# Tuning a minibinder for ClpS, one residue at a time

The target is the ATP-dependent Clp protease adapter protein ClpS from Rhodobacterales.

Target sequence: MALPLGNTRSMLSNVTLMADRKDNDDNDVGVALDVKPKTKRPPLYKVMILNDDFTPMEFVVMVLERFFGMSHAQSFELMLTVHKKGLAVVGVYSHEIAETKVAQVMDFAQRHQHPLQCTMEKE

Starting binder: MITRRDIAEILAMARVFLRLLAEAIESGDLDEIEEAIRLPRKYMPAYLRRKLEEIRERARRRQ

Backbone model:
Amino acid sequence: MALPLGNTRSMLSNVTLMADRKDNDDNDVGVALDVKPKTKRPPLYKVMILNDDFTPMEFVVMVLERFFGMSHAQSFELMLTVHKKGLAVVGVYSHEIAETKVAQVMDFAQRHQHPLQCTMEKE
Amino acid sequence: MITRRDIAEILAMARVFLRLLAEAIESGDLDEIEEAIRLPRKYMPAYLRRKLEEIRERARRRQ
């Protein structure tokens, strides 16, 4: 999909210049520099637990122990952060693992009839 | 018999509440200080009773 560059200076860049005529290799020494380093590390996602007024403290602690592998003290301290700050990050994972963690927590809370919310967002 | 792991777990909980209190005192926020006093009073007695009962139950099973 080409943008109509005809106009503009490429943005800046021009390009450097151009790419074009020629099947000519646009062969600056900088060409190997990966003009668009888009193959960076895979994105990671924060998984978060949100505060609510109805889920018992002990349930939140159990969720953190069971699904996130935290010790009891770590879980309690993170639960306090959720209470005080409204939410807390409980782990950072690949997209697929974060989705699995969110689903596990949401299913577990629903089965135990608690409104606890777990969500994810790109880090 | 109480194990080193049991001691470490109980001490870790005590440290959570000590950190909460220290942070509240440093903030100077009286509501935070009151919360840092109230929470361990509410939580620790039940926690310690459960923990001690677990330890006693383990000891009975070994006999």

Every structure here is computed, and every change in binding is a prediction drawn from those structures rather than a measurement.

## Mutant 1: A12M

Were the binder to take on A12M, the predicted result would be a large loss of binding. Ala12, on the binder's first helix, only grazes the target's Ala73. With methionine there, the complex can no longer be modelled reliably, perhaps because the spot favors a small side chain. The starting design remains the current lead.

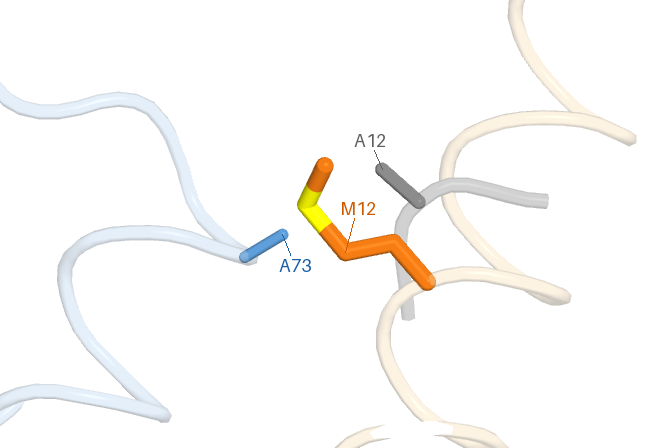
A12M beside the target's Ala73, with the old side chain in gray, the new one in orange and target residues in blue. These views use one predicted model apiece and draw its polar contacts as dashes; a bond that most other predictions lack is treated as absent in the text.

## Mutant 2: V16G

If V16G is made, binding is predicted to be much poorer. Val16, one turn further along the first helix, rests against the target's Ala73 and Glu77, while the glycine variant finds no dependable placement. Glycine offers no side chain for packing and tends to loosen helices, and either could contribute.

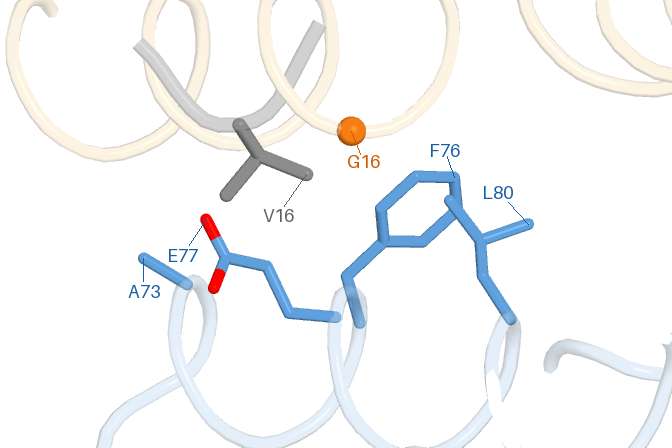
V16G with the target's Ala73, Phe76, Glu77 and Leu80.

## Mutant 3: E23N

If E23N is engineered into this binder, the target is expected to find it a tighter partner. Position 23, on the first helix, makes no consistent contact with the target as either glutamate or asparagine. The replacement removes a negative charge, but the contacts do not explain the gain. E23N is kept, and this mutant becomes the current lead.

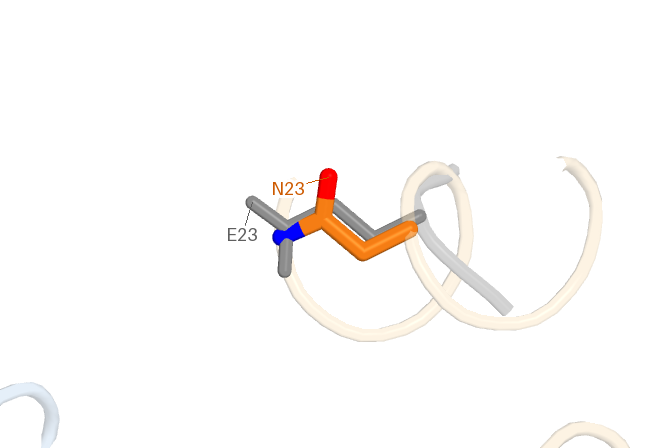
E23N, with the old binder laid onto the new pose and no target residue near enough to draw.

## Mutant 4: L39K

The L39K variant is predicted to bind far worse than the current lead. Leu39, on the binder's second helix, lightly brushes the target's Leu80, and with lysine the binding mode becomes uncertain. A charge is plausibly a poor neighbor for that greasy side chain, even where the original contact is light.

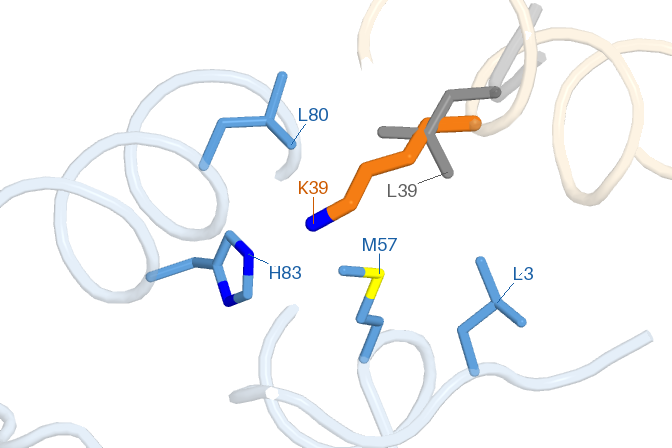
L39K laid onto the earlier design's pose, with the target's Leu3, Met57, Leu80 and His83.

## Mutant 5: E35K

Adding E35K would bring a steep drop in predicted binding. Glu35, also on the second helix, just reaches the target's Lys84. Lysine in its place holds no lasting contact, and the binder shifts on the target. Reversing the charge may discard a useful attraction to Lys84.

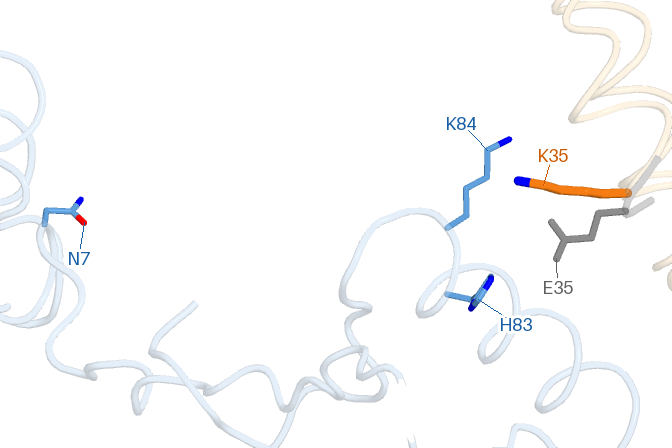
E35K with the target's Asn7, His83 and Lys84.

## Mutant 6: V16M

With V16M, modelled binding is much weaker. Valine's contacts with the target's Ala73 and Glu77 give way to a complex with no trustworthy arrangement. Methionine is hydrophobic too, but longer and more flexible, so size and shape seem to matter here as well as greasiness.

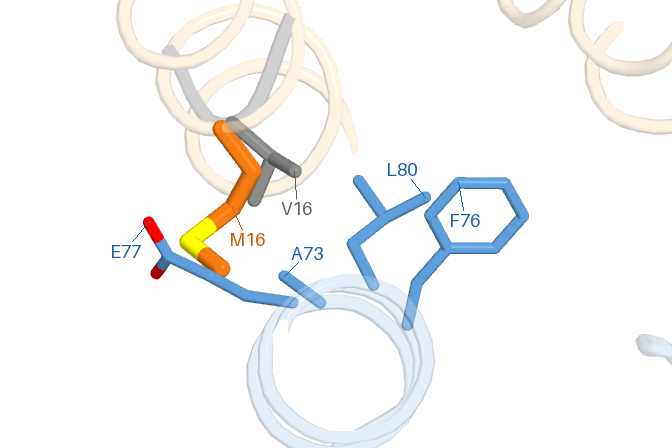
V16M laid onto the earlier design's pose, with the target's Ala73, Phe76, Glu77 and Leu80.

## Mutant 7: V16S

Build in V16S, and the target is predicted to find the binder a far looser partner. Serine is small and polar, and no clear docking position emerges to replace valine's fit against the target's Ala73 and Glu77. Together with glycine and methionine, it suggests that this position needs compact nonpolar bulk.

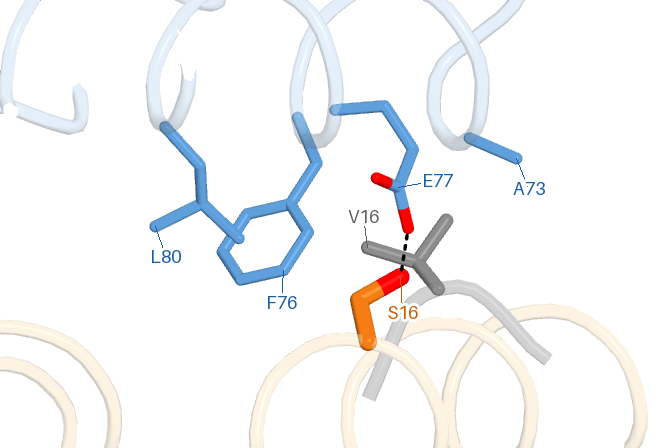
V16S with the target's Ala73, Phe76, Glu77 and Leu80.

## Mutant 8: E35T

The E35T variant is expected to bind much worse. Glutamate's light touch on the target's Lys84 gives way to an unresolved binding mode. Threonine is neutral, so repulsion alone cannot account for the results at position 35. Losing the acidic side chain is the likelier common cause.

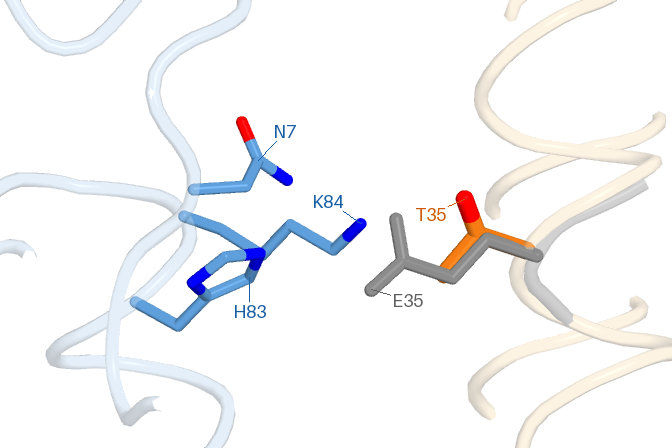
E35T laid onto the earlier design's pose, with the target's Asn7, His83 and Lys84.

## Mutant 9: A12V

Were the binder to carry A12V, a large loss of binding would be expected. Alanine sits at the very edge of contact with the target's Ala73, and the valine variant cannot be placed with any certainty. Valine adds bulk close to the backbone and suits helices less well, which may be costly here.

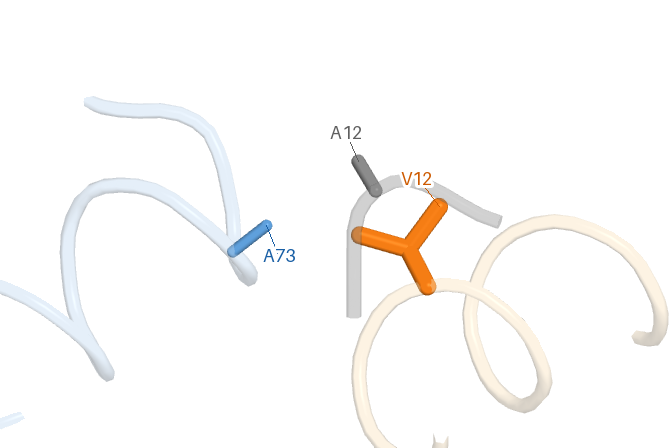
A12V beside the target's Ala73.

## Mutant 10: M13S

If M13S is made, predicted binding is far poorer. Met13 reaches from the first helix to lie against the target's His72, Ala73 and Phe76. With serine, the model settles on no convincing complex. A short polar side chain presumably cannot cover the surface that methionine's long nonpolar one does.

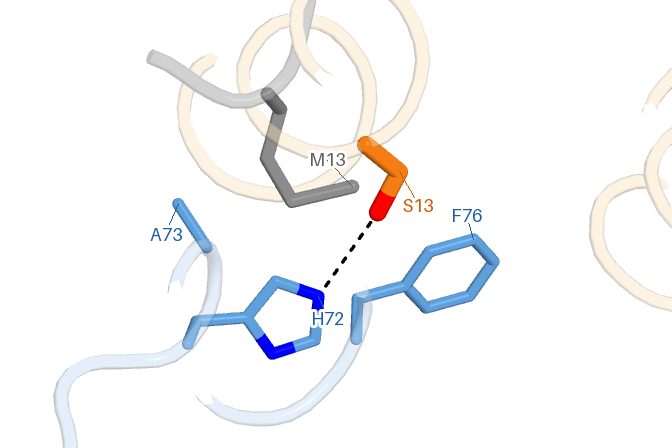
M13S with the target's His72, Ala73 and Phe76.

## Mutant 11: L20Y

With L20Y engineered in, the target is predicted to gain a tighter partner. Leu20, on the first helix, leans on the target's Leu80. Tyrosine keeps that contact and extends to Lys84, while the binder's Glu32 now nestles against Lys84 and forms a salt bridge with it. The broad ring probably helps by spanning both the leucine and the lysine's hydrocarbon stem. L20Y joins E23N in the current lead.

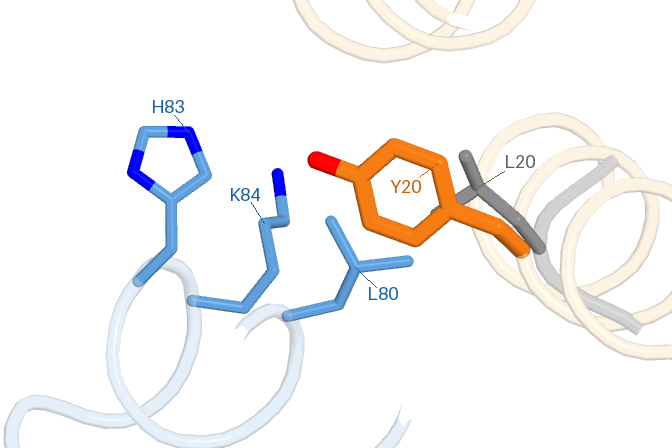
L20Y with the target's Leu80, His83 and Lys84.

## Mutant 12: Y43L

The Y43L variant binds far worse in the prediction. In the current lead, Tyr43 on the second helix sits against the target's Phe76 and hydrogen-bonds to His72. Leucine preserves the Phe76 contact but cannot make the hydrogen bond. That bond, the aromatic ring or both appear to be important.

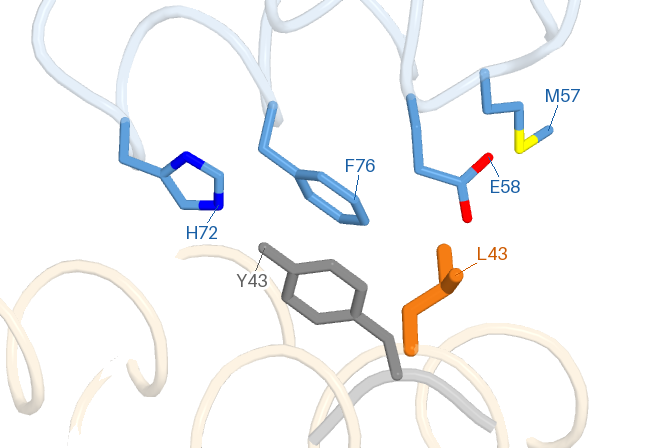
Y43L with the target's Met57, Glu58, His72 and Phe76.

## Mutant 13: L30P

Introducing L30P would leave predicted binding about the same. Neither leucine nor proline makes regular contact with the target. Proline often disrupts helices, but position 30 lies near the start of the second helix, where it is usually easier to accommodate. The current lead keeps Leu30.

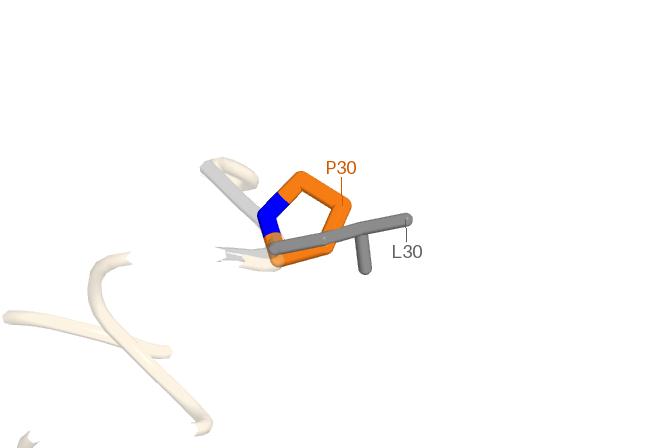
L30P, with no target residue close enough to draw.

## Mutant 14: M13E

If M13E is made, binding is expected to be much poorer. Methionine's packing against the target's His72, Ala73 and Phe76 gives way to a poorly defined complex. Glutamate has more reach than serine but brings a charge, so both results point to a need for a sizeable nonpolar side chain.

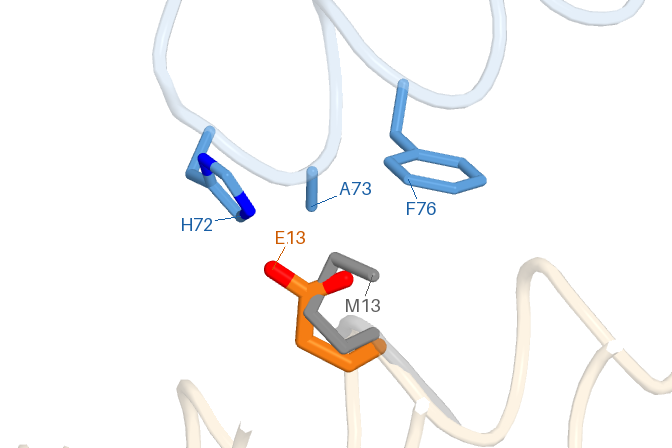
M13E laid onto the earlier design's pose, with the target's His72, Ala73 and Phe76.

## Mutant 15: Y47M

Put Y47M into this binder, and the modelled partnership is far looser. Tyr47, on the second helix, lies against the target's His72, whereas the methionine variant has no reliable position on the target. A flat aromatic ring may suit the histidine in a way that a flexible chain cannot.

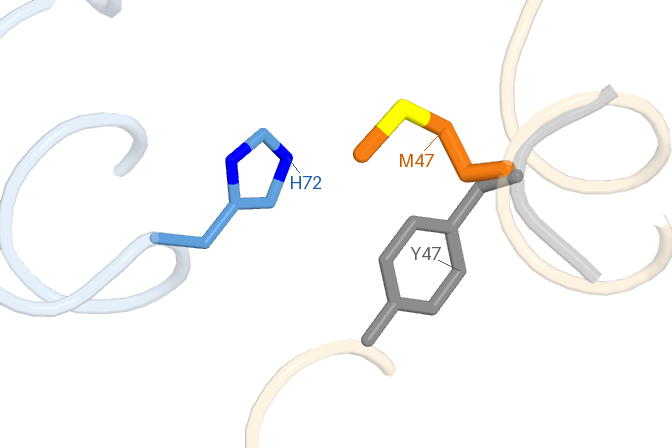
Y47M laid onto the earlier design's pose, with the target's His72.

## Mutant 16: Y20V

The Y20V variant is predicted to bind worse. Where tyrosine covers the target's Leu80 and Lys84, valine only skims Leu80. The binder's Glu32 also stops packing against Lys84, and its Glu35 loses a hydrogen bond to the target's His83 that is present in the current lead. Reach seems valuable at position 20, and the tyrosine stays.

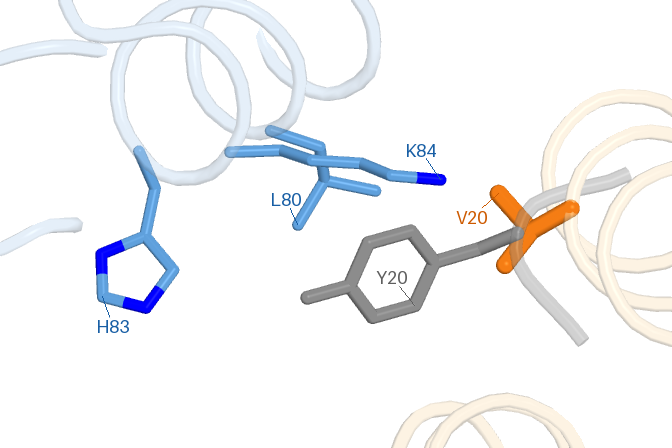
Y20V with the target's Leu80, His83 and Lys84.

## Mutant 17: E35R

Were the binder to adopt E35R, the computed result would be a sharp loss of binding. In the current lead, Glu35 both touches and hydrogen-bonds to the target's His83. With arginine, the placement of the binder is in doubt. Like lysine and threonine, it removes the carboxylate that appears to suit the target's His83 and Lys84.

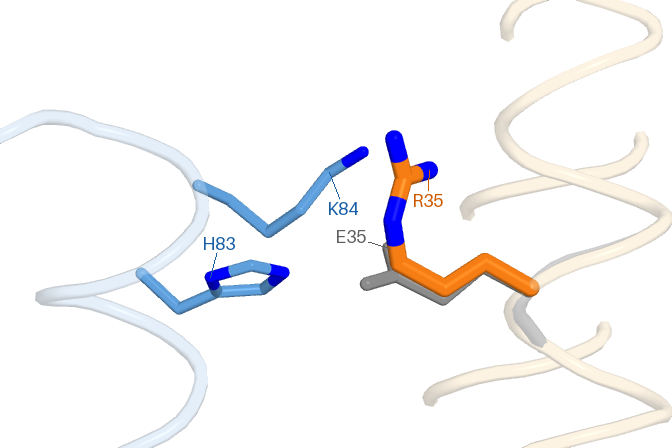
E35R laid onto the earlier design's pose, with the target's His83 and Lys84.

## Mutant 18: F17I

If F17I is made, binding is predicted to be better. Position 17, on the first helix, meets the target's Phe76 as either phenylalanine or isoleucine, but its surroundings change. The binder's Val16 now also reaches Phe76, and its Leu39 settles against the target's Leu80 and His83. Meanwhile, Glu32 loses its packing and salt bridge with Lys84, and Glu35 loses its hydrogen bond to His83.

The smaller side chain may let the helices seat more snugly, with the added packing outweighing the lost polar contacts. F17I joins E23N and L20Y in the current lead.

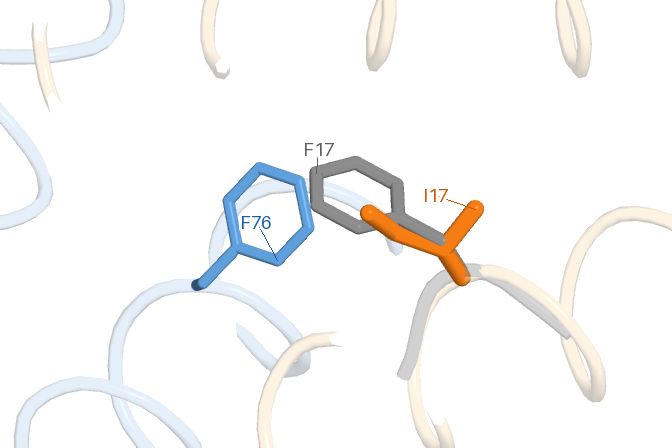
F17I beside the target's Phe76.

## Mutant 19: A12I

With A12I built in, the target is expected to find the binder a looser partner. Isoleucine presses against the target's Ala73, which alanine only grazes, yet the fuller contact does not pay off. As with methionine and valine, extra bulk may disturb how the helix sits. The drop is milder than theirs, though it comes on a different lead. Ala12 stays.

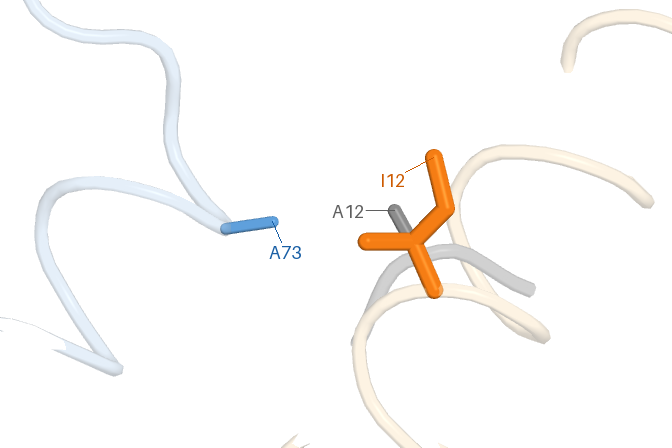
A12I beside the target's Ala73.

## The best design

The best design carries F17I + L20Y + E23N. It is predicted to bind far better than the starting binder, and its interface is modelled with confidence.

Final sequence: MITRRDIAEILAMARVILRYLANAIESGDLDEIEEAIRLPRKYMPAYLRRKLEEIRERARRRQ

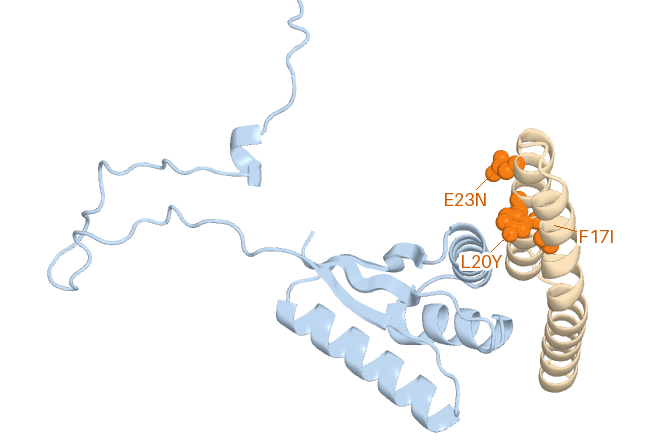
The final complex, with the target in pale blue, the binder in pale orange and the side chains that differ from the start as orange spheres.

## What ClpS wants from a binder

The predictions favor nonpolar side chains of well-matched size along the target's helical surface from His72 to Leu80. On the binder's first helix, that means methionine at 13 against His72, Ala73 and Phe76, and compact valine at 16 against Ala73, Phe76 and Glu77. Isoleucine is preferred to phenylalanine at 17, beside Phe76, and tyrosine does best of the residues tried at 20, over Leu80. The binder's Arg19 adds a salt bridge to the target's Glu77, although no mutant tests it.

On the second helix, the predictions favor leucine at 39, against the target's Met57, Leu80 and His83, and tyrosines at 43 and 47. Tyr43 contacts the target's Met57, Glu58, Val61 and Phe76 and hydrogen-bonds to His72, which Tyr47 also leans on. The binder's Lys42, likewise untested, rests on Met57. Glutamate is favored at 35, though all its replacements precede F17I and the loss of its hydrogen bond. Asparagine at 23 helps for reasons the contacts do not reveal.

The predictions argue against enlarging Ala12, placing polar or charged residues at 13, shrinking or lengthening Val16, shortening Tyr20, putting lysine at 39, removing the acid at 35, or giving up the aromatic rings at 43 and 47.